Mutations at the interface of a minibinder and a DUF3179 protein

The target was a DUF3179 domain-containing protein from Bacteroidota.

Target sequence: MKKLVVILLLITSLGCSKDGSENTTPETNNSIDKELTGSLNLFPLALNPEFNPVSKVNLSDGALVGIVNFGAEVRVYPYAFTVHNEIINDEFQGQKYAFTYCPITKSTLAFTRDEIFRASGFLFKDNQTPWDDKTETIWSQMLIKGIKGPKENVRFNTIPVVETTWKTVKEYFPNAKVVSGDLFSTKEVPLDGNDTSTSENAPGSNEIVYGILDDFNNIRIFKYSNFSDKVTINATIQSQKYIVYGDASKHIINAFKVDNFEDYTNIEGDFPFVLRHKSGIKYDILGRGINGTVLEKPKFAYVAVWSAWQDFYINFTFFD

Starting binder sequence: MTEIEKILLEFRQHIYYVIKKAEYFISQNEDGSLDEEDYKYISTLLSNVVEENVKRLEEAIKKL

In silico complex, binder last:
């Protein structure tokens, strides 16, 4: 089986570059040509999938998932159910959105939509490129914007996603709704040991890290190991204050917009509650307060492998 | 760029995407194999890429 794939790799590379210089060889040409169009027939459509209660879904404890909070409903997207289509088109109470997972860059992003999205069948810097059926624009998931077509340079309006494990969902979000039904893969996407945080200052190439983007594409990077001695980091990014929570054992990094750092204290031993406001209000990992308020999140924040961050952006600040 | 040259460029880029998906699935197994589900998925995806782009190329050649 591997022999067939290797033969196809050799055939497709024969007509490309024969320059032996590693530094001058364009890696596989991932540029989007101005005349390229997406082909929807190449990848299956996922549109308004079924949901099951947590109790009816059987996944391993380490299976990776994305959580989306709609207040009245918490939705869970196991990455296993996205690997073949990469994009799920969904809707909650009239709000249309897409959930996306790129298995190559290990990046997750959700956004509001008017159109139906599919994988275009092209990669840009080894990252998926969403394609919408109305304008036929090709988008970059990692750049959070259109890169070719009528909506070039238009930004996605993002929806916050919390990446974690199935074990965390089973233990702490038993009333969540889990995407399921007619999906194309039953194979789980586990947390890979090579994807875990290291003690080194610079992340490893395959290490998953959390990035917060400002309006100027400066990226604040958080490693899971940054939270080994403390569960929160206070960060000011473009004059906006964030409390960043991390728990490597649950594979969580999430950020909350606050007016003042001194108004909050950490809660330990009462997960999913992680912050207490000086007024007494407890907030959970999704930012939900016991009084029904919800903490605001960064506009643009997500996880991806460090090598993917480096392929798309150049200005990084670390918290180590 | 001619229509045929454009179709060939897109075909190469679709094949590259299939290759990257296969590499991902291979990386998920410690022995570097494809299991039956992954093999069927990659084979179907490759067949669709070939069929679609061959049809496009045949139509473009007929216009010459």
């Amino acid at each position: 089986m591997k022999k067939l794939v290797v033969i196809l790799l050799l055939i497709t590379s024969l007509g490309c570059s024969k320059d032996g210089s590693e530094n001058t060889t364009p890696e596989t040409n991932n540029s989007i040509d101005k005349e390229l169009t997406g082909s929807l027939n190449l990848f299956p459509l996922a549109l308004n999938p079924e949901f099951n209660p947590v109790s009816k879904v059987n996944l391993s404890d380490g299976a990776l998932v994305g959580i989306v909070n709609f207040g009245a409903e918490v939705r869970v997207y196991p990455y296993a159910f996205t690997v073949h289509n990469e994009i799920i088109n969904d809707e909650f109470q009239g709000q249309k959105y897409a959930f996306t997972y790129c298995p190559i860059t290990k990046s997750t992003l959700a956004f509001t939509r008017d159109e139906i999205f599919r994988a275009s069948g092209f990669l840009f810097k080894d990252n998926q490129t969403p394609w919408d059926d109305k304008t036929e624009t090709i988008w970059s998931q990692m750049l959070i914007k259109g890169i070719k077509g009528p909506k070039e340079n238009v930004r996605f309006n993002t929806i916050p996603v919390v990446e974690t494990t199935w074990k965390t969902v089973k233990e702490y979000f038993p009333n969540a709704k889990v995407v399921s039904g007619d999906l194309f893969s039953t194979k789980e996407v586990p947390l890979d040991g090579n994807d875990t945080s290291t003690s080194e200052n610079a992340p490893g190439s395959n290490e998953i890290v959390y990035g917060i983007l400002d309006d100027f594409n400066n990226i604040r990077i958080f490693k899971y190991s940054n939270f080994s001695d403390k569960v929160t980091i206070n960060a000011t990014i473009q004059s906006q204050k964030y409390i960043v929570y991390g728990d490597a054992s649950k594979h969580i990094i999430n950020a909350f917009k606050v007016d003042n750092f001194e108004d909050y204290t950490n809660i330990e031993g009462d997960f999913p509650f992680v912050l207490r406001h000086k007024s007494g209000i407890k907030y959970d990992i999704l930012g939900r307060g016991i009084n029904g308020t919800v903490l605001e999140k960064p506009k643009f924040a997500y996880v991806a492998v460090w090598s993917a961050w480096q392929d798309f952006y150049i200005n990084f600040t670390f918290f180590d | 760029m001619t229509e045929i040259e454009k179709i060939l460029l897109e075909f190469r880029q679709h094949i590259y995407y299939v290759i990257k998906k296969a590499e991902y699935f291979i990386s998920q197994n410690e022995d570097g194999s494809l299991d039956e589900e992954d093999y069927k998925y990659i084979s179907t995806l490759l067949s669709n890429v070939v069929e679609e782009n061959v049809k496009r190329l045949e139509e473009a050649i007929k216009k010459l």

All structures and binding outcomes described here were computed, and none was tested by experiment.

The first mutant, Lys21→Phe, Tyr24→Lys and Asp31→Asn, was predicted to bind less well than the starting design, which remained the reference. In the binder's first helix, Lys21 had formed a salt bridge with target Glu86 and a hydrogen bond to the backbone of target Val83. Phenylalanine could do neither and lay against target Pro103 and Ile104 as the binder moved. Position 24 traded its ring contact with target Pro103 for a backbone hydrogen bond at target Ile104, while loop position 31 had no lasting contact.

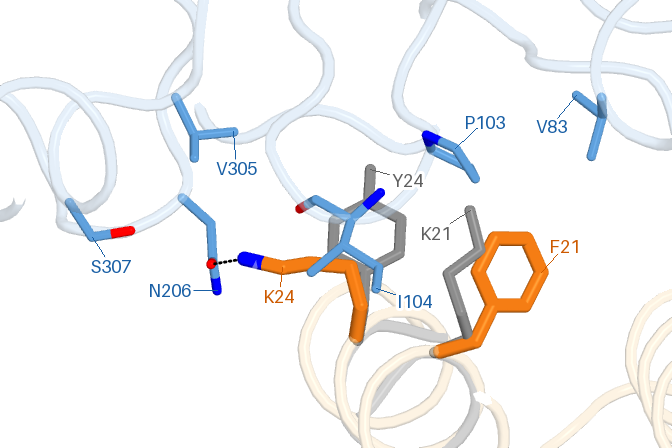
Tyr24→Lys and Lys21→Phe near target Val83, Pro103 and Ile104, with the old binder laid onto the new pose, old side chains gray, new ones orange and target residues blue. Throughout, dashed lines are the polar contacts of just the one model drawn; only those that persist from model to model count as bonds in the text.

Leu45→Ile with Leu46→Asp, in the second helix, was predicted to impair binding severely. Leu45 had rested against target Leu42 and Phe43, and Leu46 against target Leu8. The mutant could not be placed reliably, so any explanation is tentative, but a charge among nonpolar groups and a β-branched residue in a helix were both plausible liabilities.

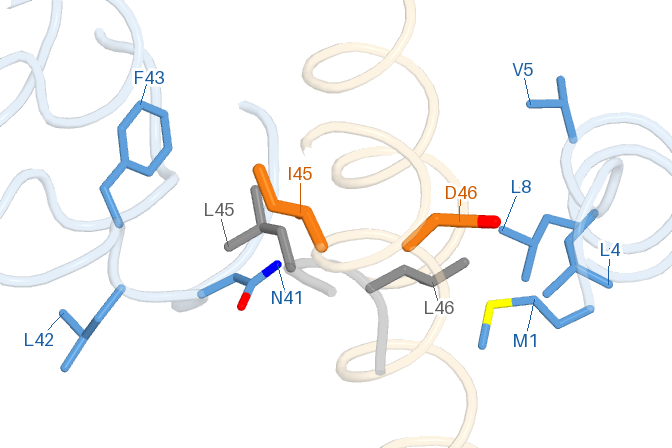
Leu46→Asp and Leu45→Ile near target Leu8, Leu42 and Phe43.

Phe11→Leu with Tyr24→Trp was predicted to improve binding, and this mutant became the reference. Where tyrosine had met only target Pro103, the larger indole also reached target Val83, Lys187 and Val189. Position 11 made no lasting target contact in either form, so the wider nonpolar coverage by Trp24 was the likelier cause.

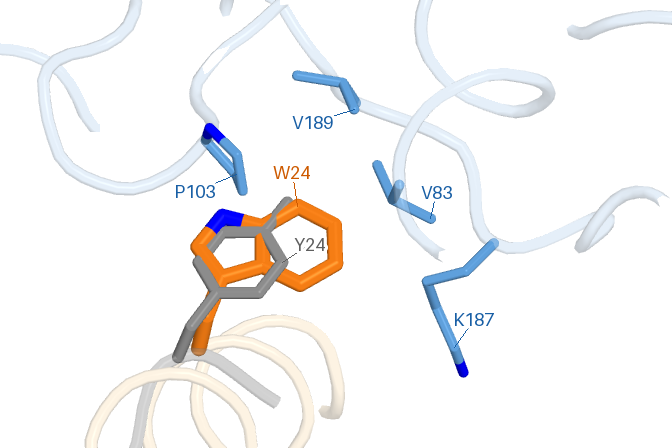
Tyr24→Trp among target Val83, Pro103, Lys187 and Val189.

The pair Phe25→Asn and Ile42→Thr was computed to be highly unfavorable. Binder Phe25 had lain against target Val83, His84 and Lys187, whereas the small, polar asparagine merely grazed that lysine. Ile42 had no regular partner on the target, but replacing it may have loosened the binder's own core.

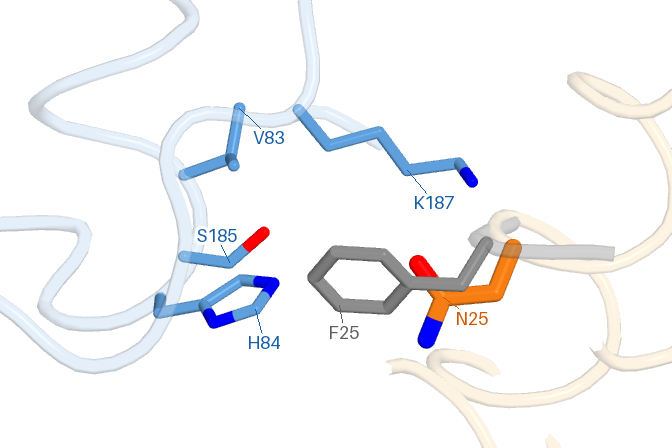
Phe25→Asn beside target Val83, His84 and Lys187.

Tyr16→Trp with Leu45→Lys was predicted to be strongly deleterious. Binder Tyr16 had touched target Asn29 and Leu123 and hydrogen-bonded to target Asp126. No dependable arrangement emerged for the mutant. The bulkier ring may have fitted poorly, or lysine may have been ill suited to the nonpolar surface of target Leu42 and Phe43.

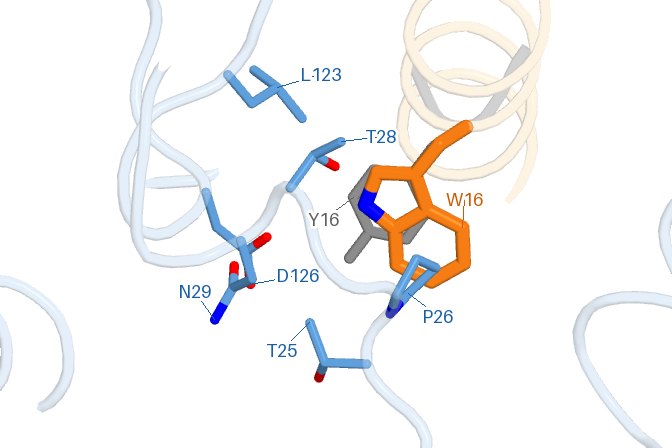
Tyr16→Trp near target Asn29, Leu123 and Asp126.

The mutant carrying Lys6→Gln, Glu10→Arg and Leu34→Arg was inferior by the score. Early in the first helix, Gln6 gave up the hydrogen bonds from lysine to target Glu35 and Thr37 and kept only faint contact. Arg10 still bonded to the backbone of target Thr37 but lost the glutamate's bond to its side chain. Loop position 34 stayed peripheral, and the binder shifted, probably because this end was less firmly held.

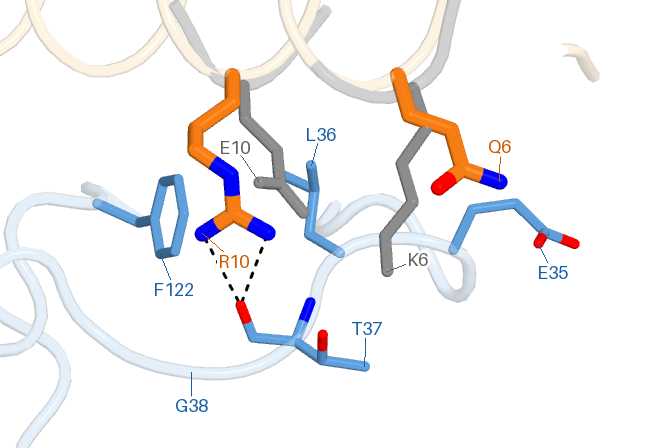
Glu10→Arg and Lys6→Gln beside target Glu35, Leu36, Thr37 and Phe122.

Together, Tyr41→Glu, Leu45→Trp and Asn48→Trp were predicted to destabilize the complex greatly. All lay in the second helix. Glu41 still hydrogen-bonded to target His84 but lacked the ring that had touched target Phe43, and Trp45 also lost that phenylalanine. Trp48 exchanged a backbone hydrogen bond at target Leu42 for contact with target Leu40 and Asn41. The binder was displaced, suggesting that the added bulk was poorly accommodated.

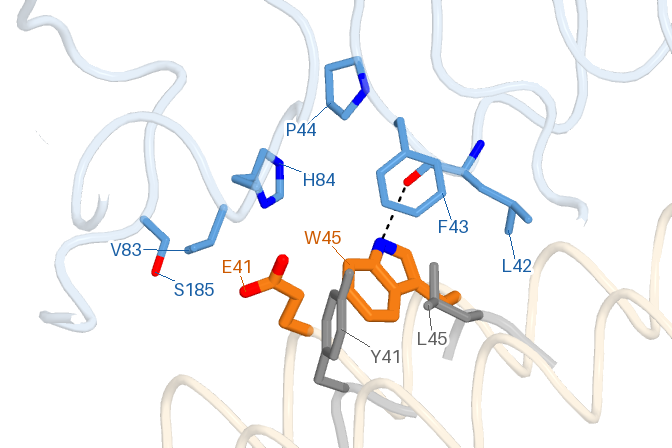
Tyr41→Glu and Leu45→Trp near target Leu42, Phe43 and His84.

Lys6→Leu with Ile19→Thr was computed to be favorable, and both mutations entered the reference. Leu6 remained against target Glu35 and Leu36 without the lysine's hydrogen bonds, and Thr19 lost a marginal contact with target Thr12. The contacts did not explain the gain. Leucine may have suited its nonpolar neighbor better than either lysine or glutamine.

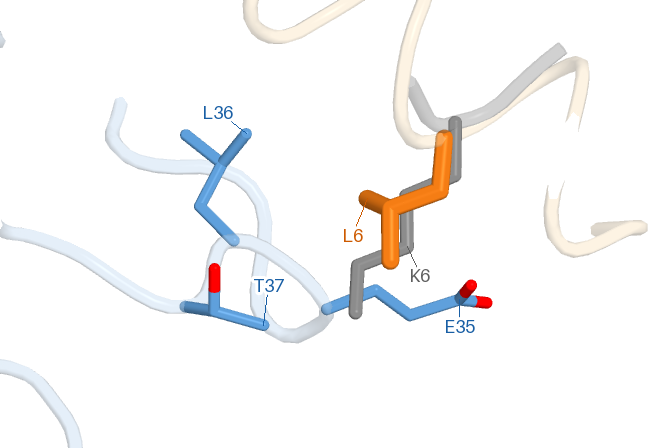
Lys6→Leu beside target Glu35, Leu36 and Thr37.

Lys20→Val with Asp35→Tyr was far inferior by the score. In the first helix, Lys20 had laid its hydrocarbon stem along target Ile104 and Leu123 and paired its charge with target Asp126. Valine reached only the isoleucine. In the binder's loop, Tyr35 touched target Lys187 but could not replace the aspartate's salt bridge to it. The loss of both ion pairs probably contributed to the accompanying change in pose.

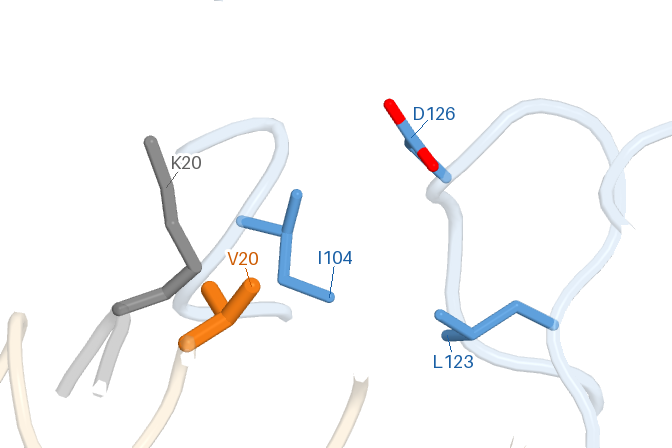
Lys20→Val near target Ile104, Leu123 and Asp126.

At the same positions, Lys20→Glu and Asp35→Trp were predicted to impair binding. Glu20 retained only target Ile104 and carried the same charge as its predecessor's partner, target Asp126. Trp35 found target Phe184 and Thr186 in a shifted complex, but these contacts apparently did not make up for the missing salt bridges.

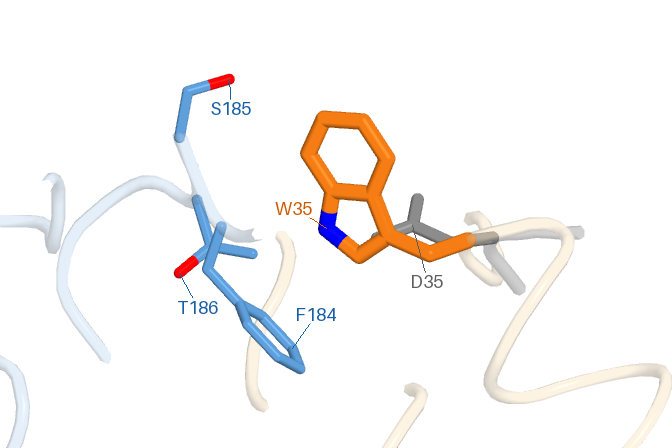
Asp35→Trp near target Phe184, Ser185 and Thr186, with the old binder laid onto the new pose.

Tyr16→Phe with Tyr17→Lys was predicted to be neutral, and the reference was kept. Phe16 stayed against target Leu123 but lost target Pro26 and the hydrogen bond to target Asp126. Although the binder moved, Lys17 preserved the tyrosine's contacts with target Phe43 and Gly121 through Leu123, and converted its hydrogen bond with target Glu86 into a salt bridge. Either the hydroxyl groups mattered little or the changes offset each other.

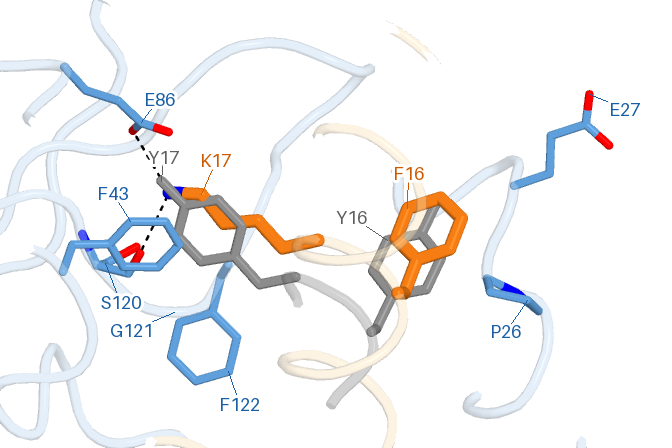
Tyr17→Lys and Tyr16→Phe near target Pro26, Phe43, Glu86 and Phe122.

Tyr41→Phe and Asn48→Asp left predicted binding essentially unchanged and were not retained. Phe41 lost the hydrogen bond to the backbone of target His84, yet stayed against that residue and added target Pro44. Position 48 only brushed target Leu42 in both forms. The ring at position 41 thus seemed more useful than its hydroxyl.

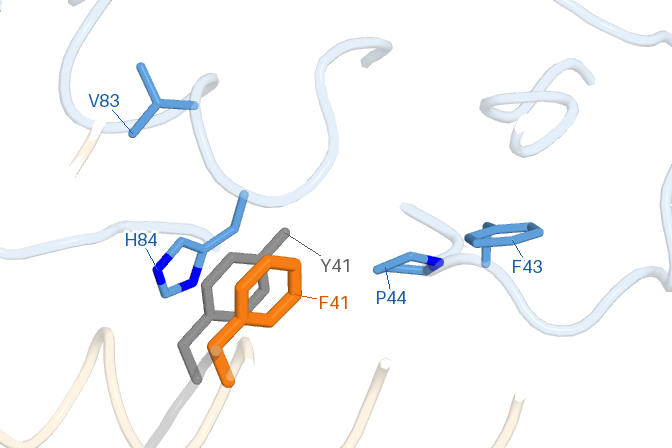
Tyr41→Phe beside target Phe43, Pro44 and His84.

Arg12→Tyr combined with Trp24→Tyr was predicted to destabilize the complex. Binder Arg12 had made only glancing contacts. The restored Tyr24 covered target Val83 and Pro103 but fell short of target Lys187 and Val189, and binder Phe25 also lost that lysine as the helices repositioned. This supported the earlier inference that the site favored the larger indole.

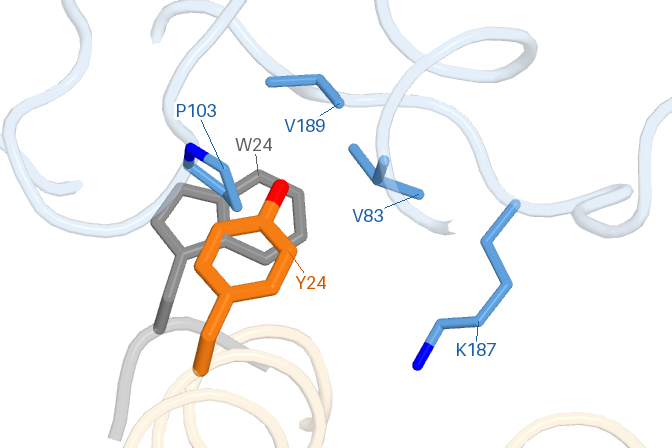
Trp24→Tyr among target Val83, Pro103, Lys187 and Val189.

A large loss of binding was predicted for Glu10→Met, Arg12→Gly and Lys20→Ile. Met10 kept target Phe122 but lost target Leu36 and the hydrogen bonds to target Thr37. Ile20, like valine and glutamate before it, touched target Ile104 without bridging to target Asp126. Gly12 removed little contact, although glycine may have weakened the first helix.

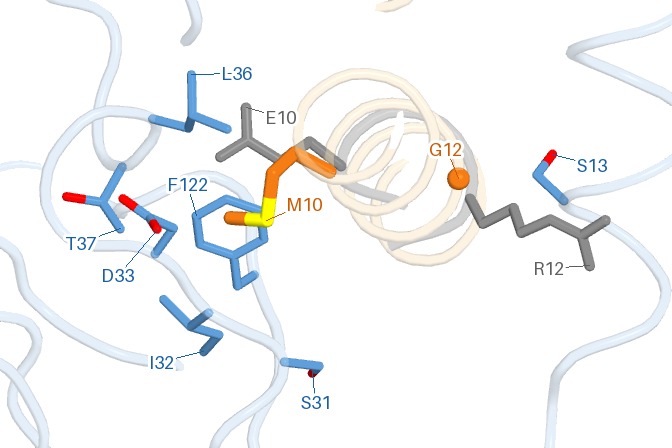
Glu10→Met and Arg12→Gly near target Leu36, Thr37 and Phe122.

The mutant with Gln13→Met, Asp31→Ser and Asn53→His was superior by the score and became the reference. In the first helix, Met13 kept the glutamine's contacts with target Thr28 and Phe122 and added target Leu36. Ser31 had no lasting partner, and His53, like the asparagine, only skimmed target Leu40. A flexible nonpolar chain meeting a nonpolar patch was the most plausible explanation, though the mutations were not tested separately.

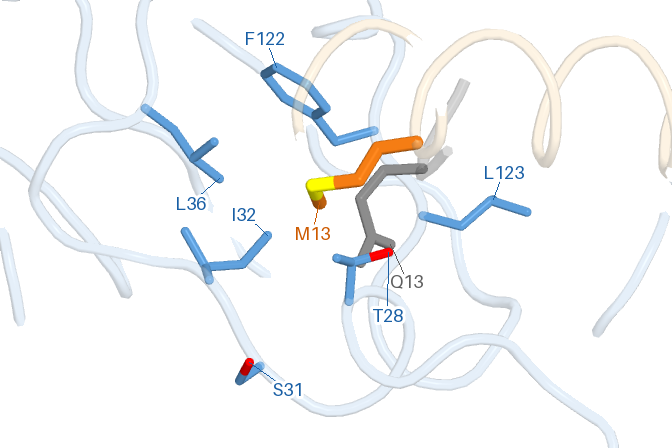
Gln13→Met among target Thr28, Leu36 and Phe122.

Glu10→Leu with Leu46→Val was predicted to be deleterious. Leu10 preserved contact with target Leu36 and Phe122 but could not hydrogen-bond to target Thr37. The binder shifted, and its Leu9 and Met13 parted from target Thr28. Val46 gained target Val5, apparently too little to compensate. As with arginine and methionine, position 10 seemed to need the glutamate's full bonding to the threonine.

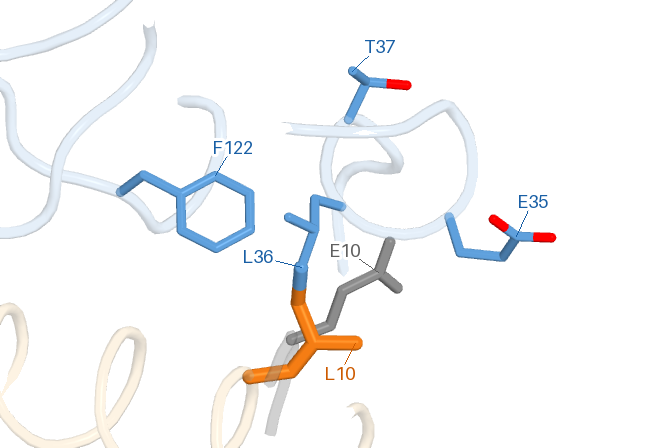
Glu10→Leu beside target Leu36, Thr37 and Phe122.

Tyr17→Val with Thr19→Asn was computed to be about neutral and was not kept. Val17 retained target Phe122 and Leu123 while giving up target Phe43, Glu86 and Gly121, and Asn19 lightly touched target Ile11 and Gly15. The contacts did not explain why so much could be lost at so little cost, but position 17 had now tolerated both lysine and valine.

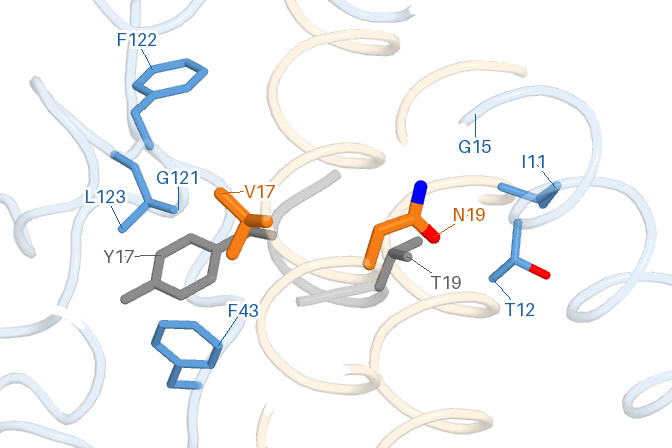
Tyr17→Val and Thr19→Asn near target Ile11, Gly15, Phe43, Phe122 and Leu123.

The best design carried Lys6→Leu, Phe11→Leu, Gln13→Met, Ile19→Thr, Tyr24→Trp, Asp31→Ser and Asn53→His. It was predicted to bind far better than the starting design, with a confidently modelled interface.

Final binder sequence: MTEIELILLELRMHIYYVTKKAEWFISQNESGSLDEEDYKYISTLLSNVVEEHVKRLEEAIKKL

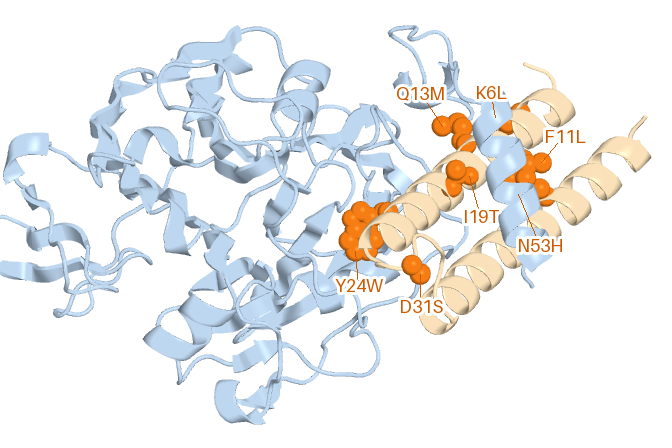
The final complex, with the target pale blue, the binder pale orange and side chains that differ from the start as orange spheres.

The predictions favored a binder that covered the target's nonpolar patches while keeping particular polar links. In the first helix, they favored Leu6 and Met13 against target Leu36, and the large rings of Trp24 and Phe25 around target Val83 and Lys187. In the second, they favored Leu45 against target Leu42 and Phe43, and an aromatic residue at position 41 beside target His84. The preferred polar links joined binder Glu10 to target Thr37, binder Lys20 to target Asp126 and binder Asp35 to target Lys187, with weaker evidence for binder Lys21 and target Glu86. Binder position 17 was permissive, and position 16 accepted phenylalanine.

The predictions disfavored replacing those charged residues, shrinking the rings at positions 24 and 25, or putting isoleucine, lysine or tryptophan at position 45. Because every mutant combined several changes, these preferences remained inferences, firmest where different substitutions at one position pointed the same way.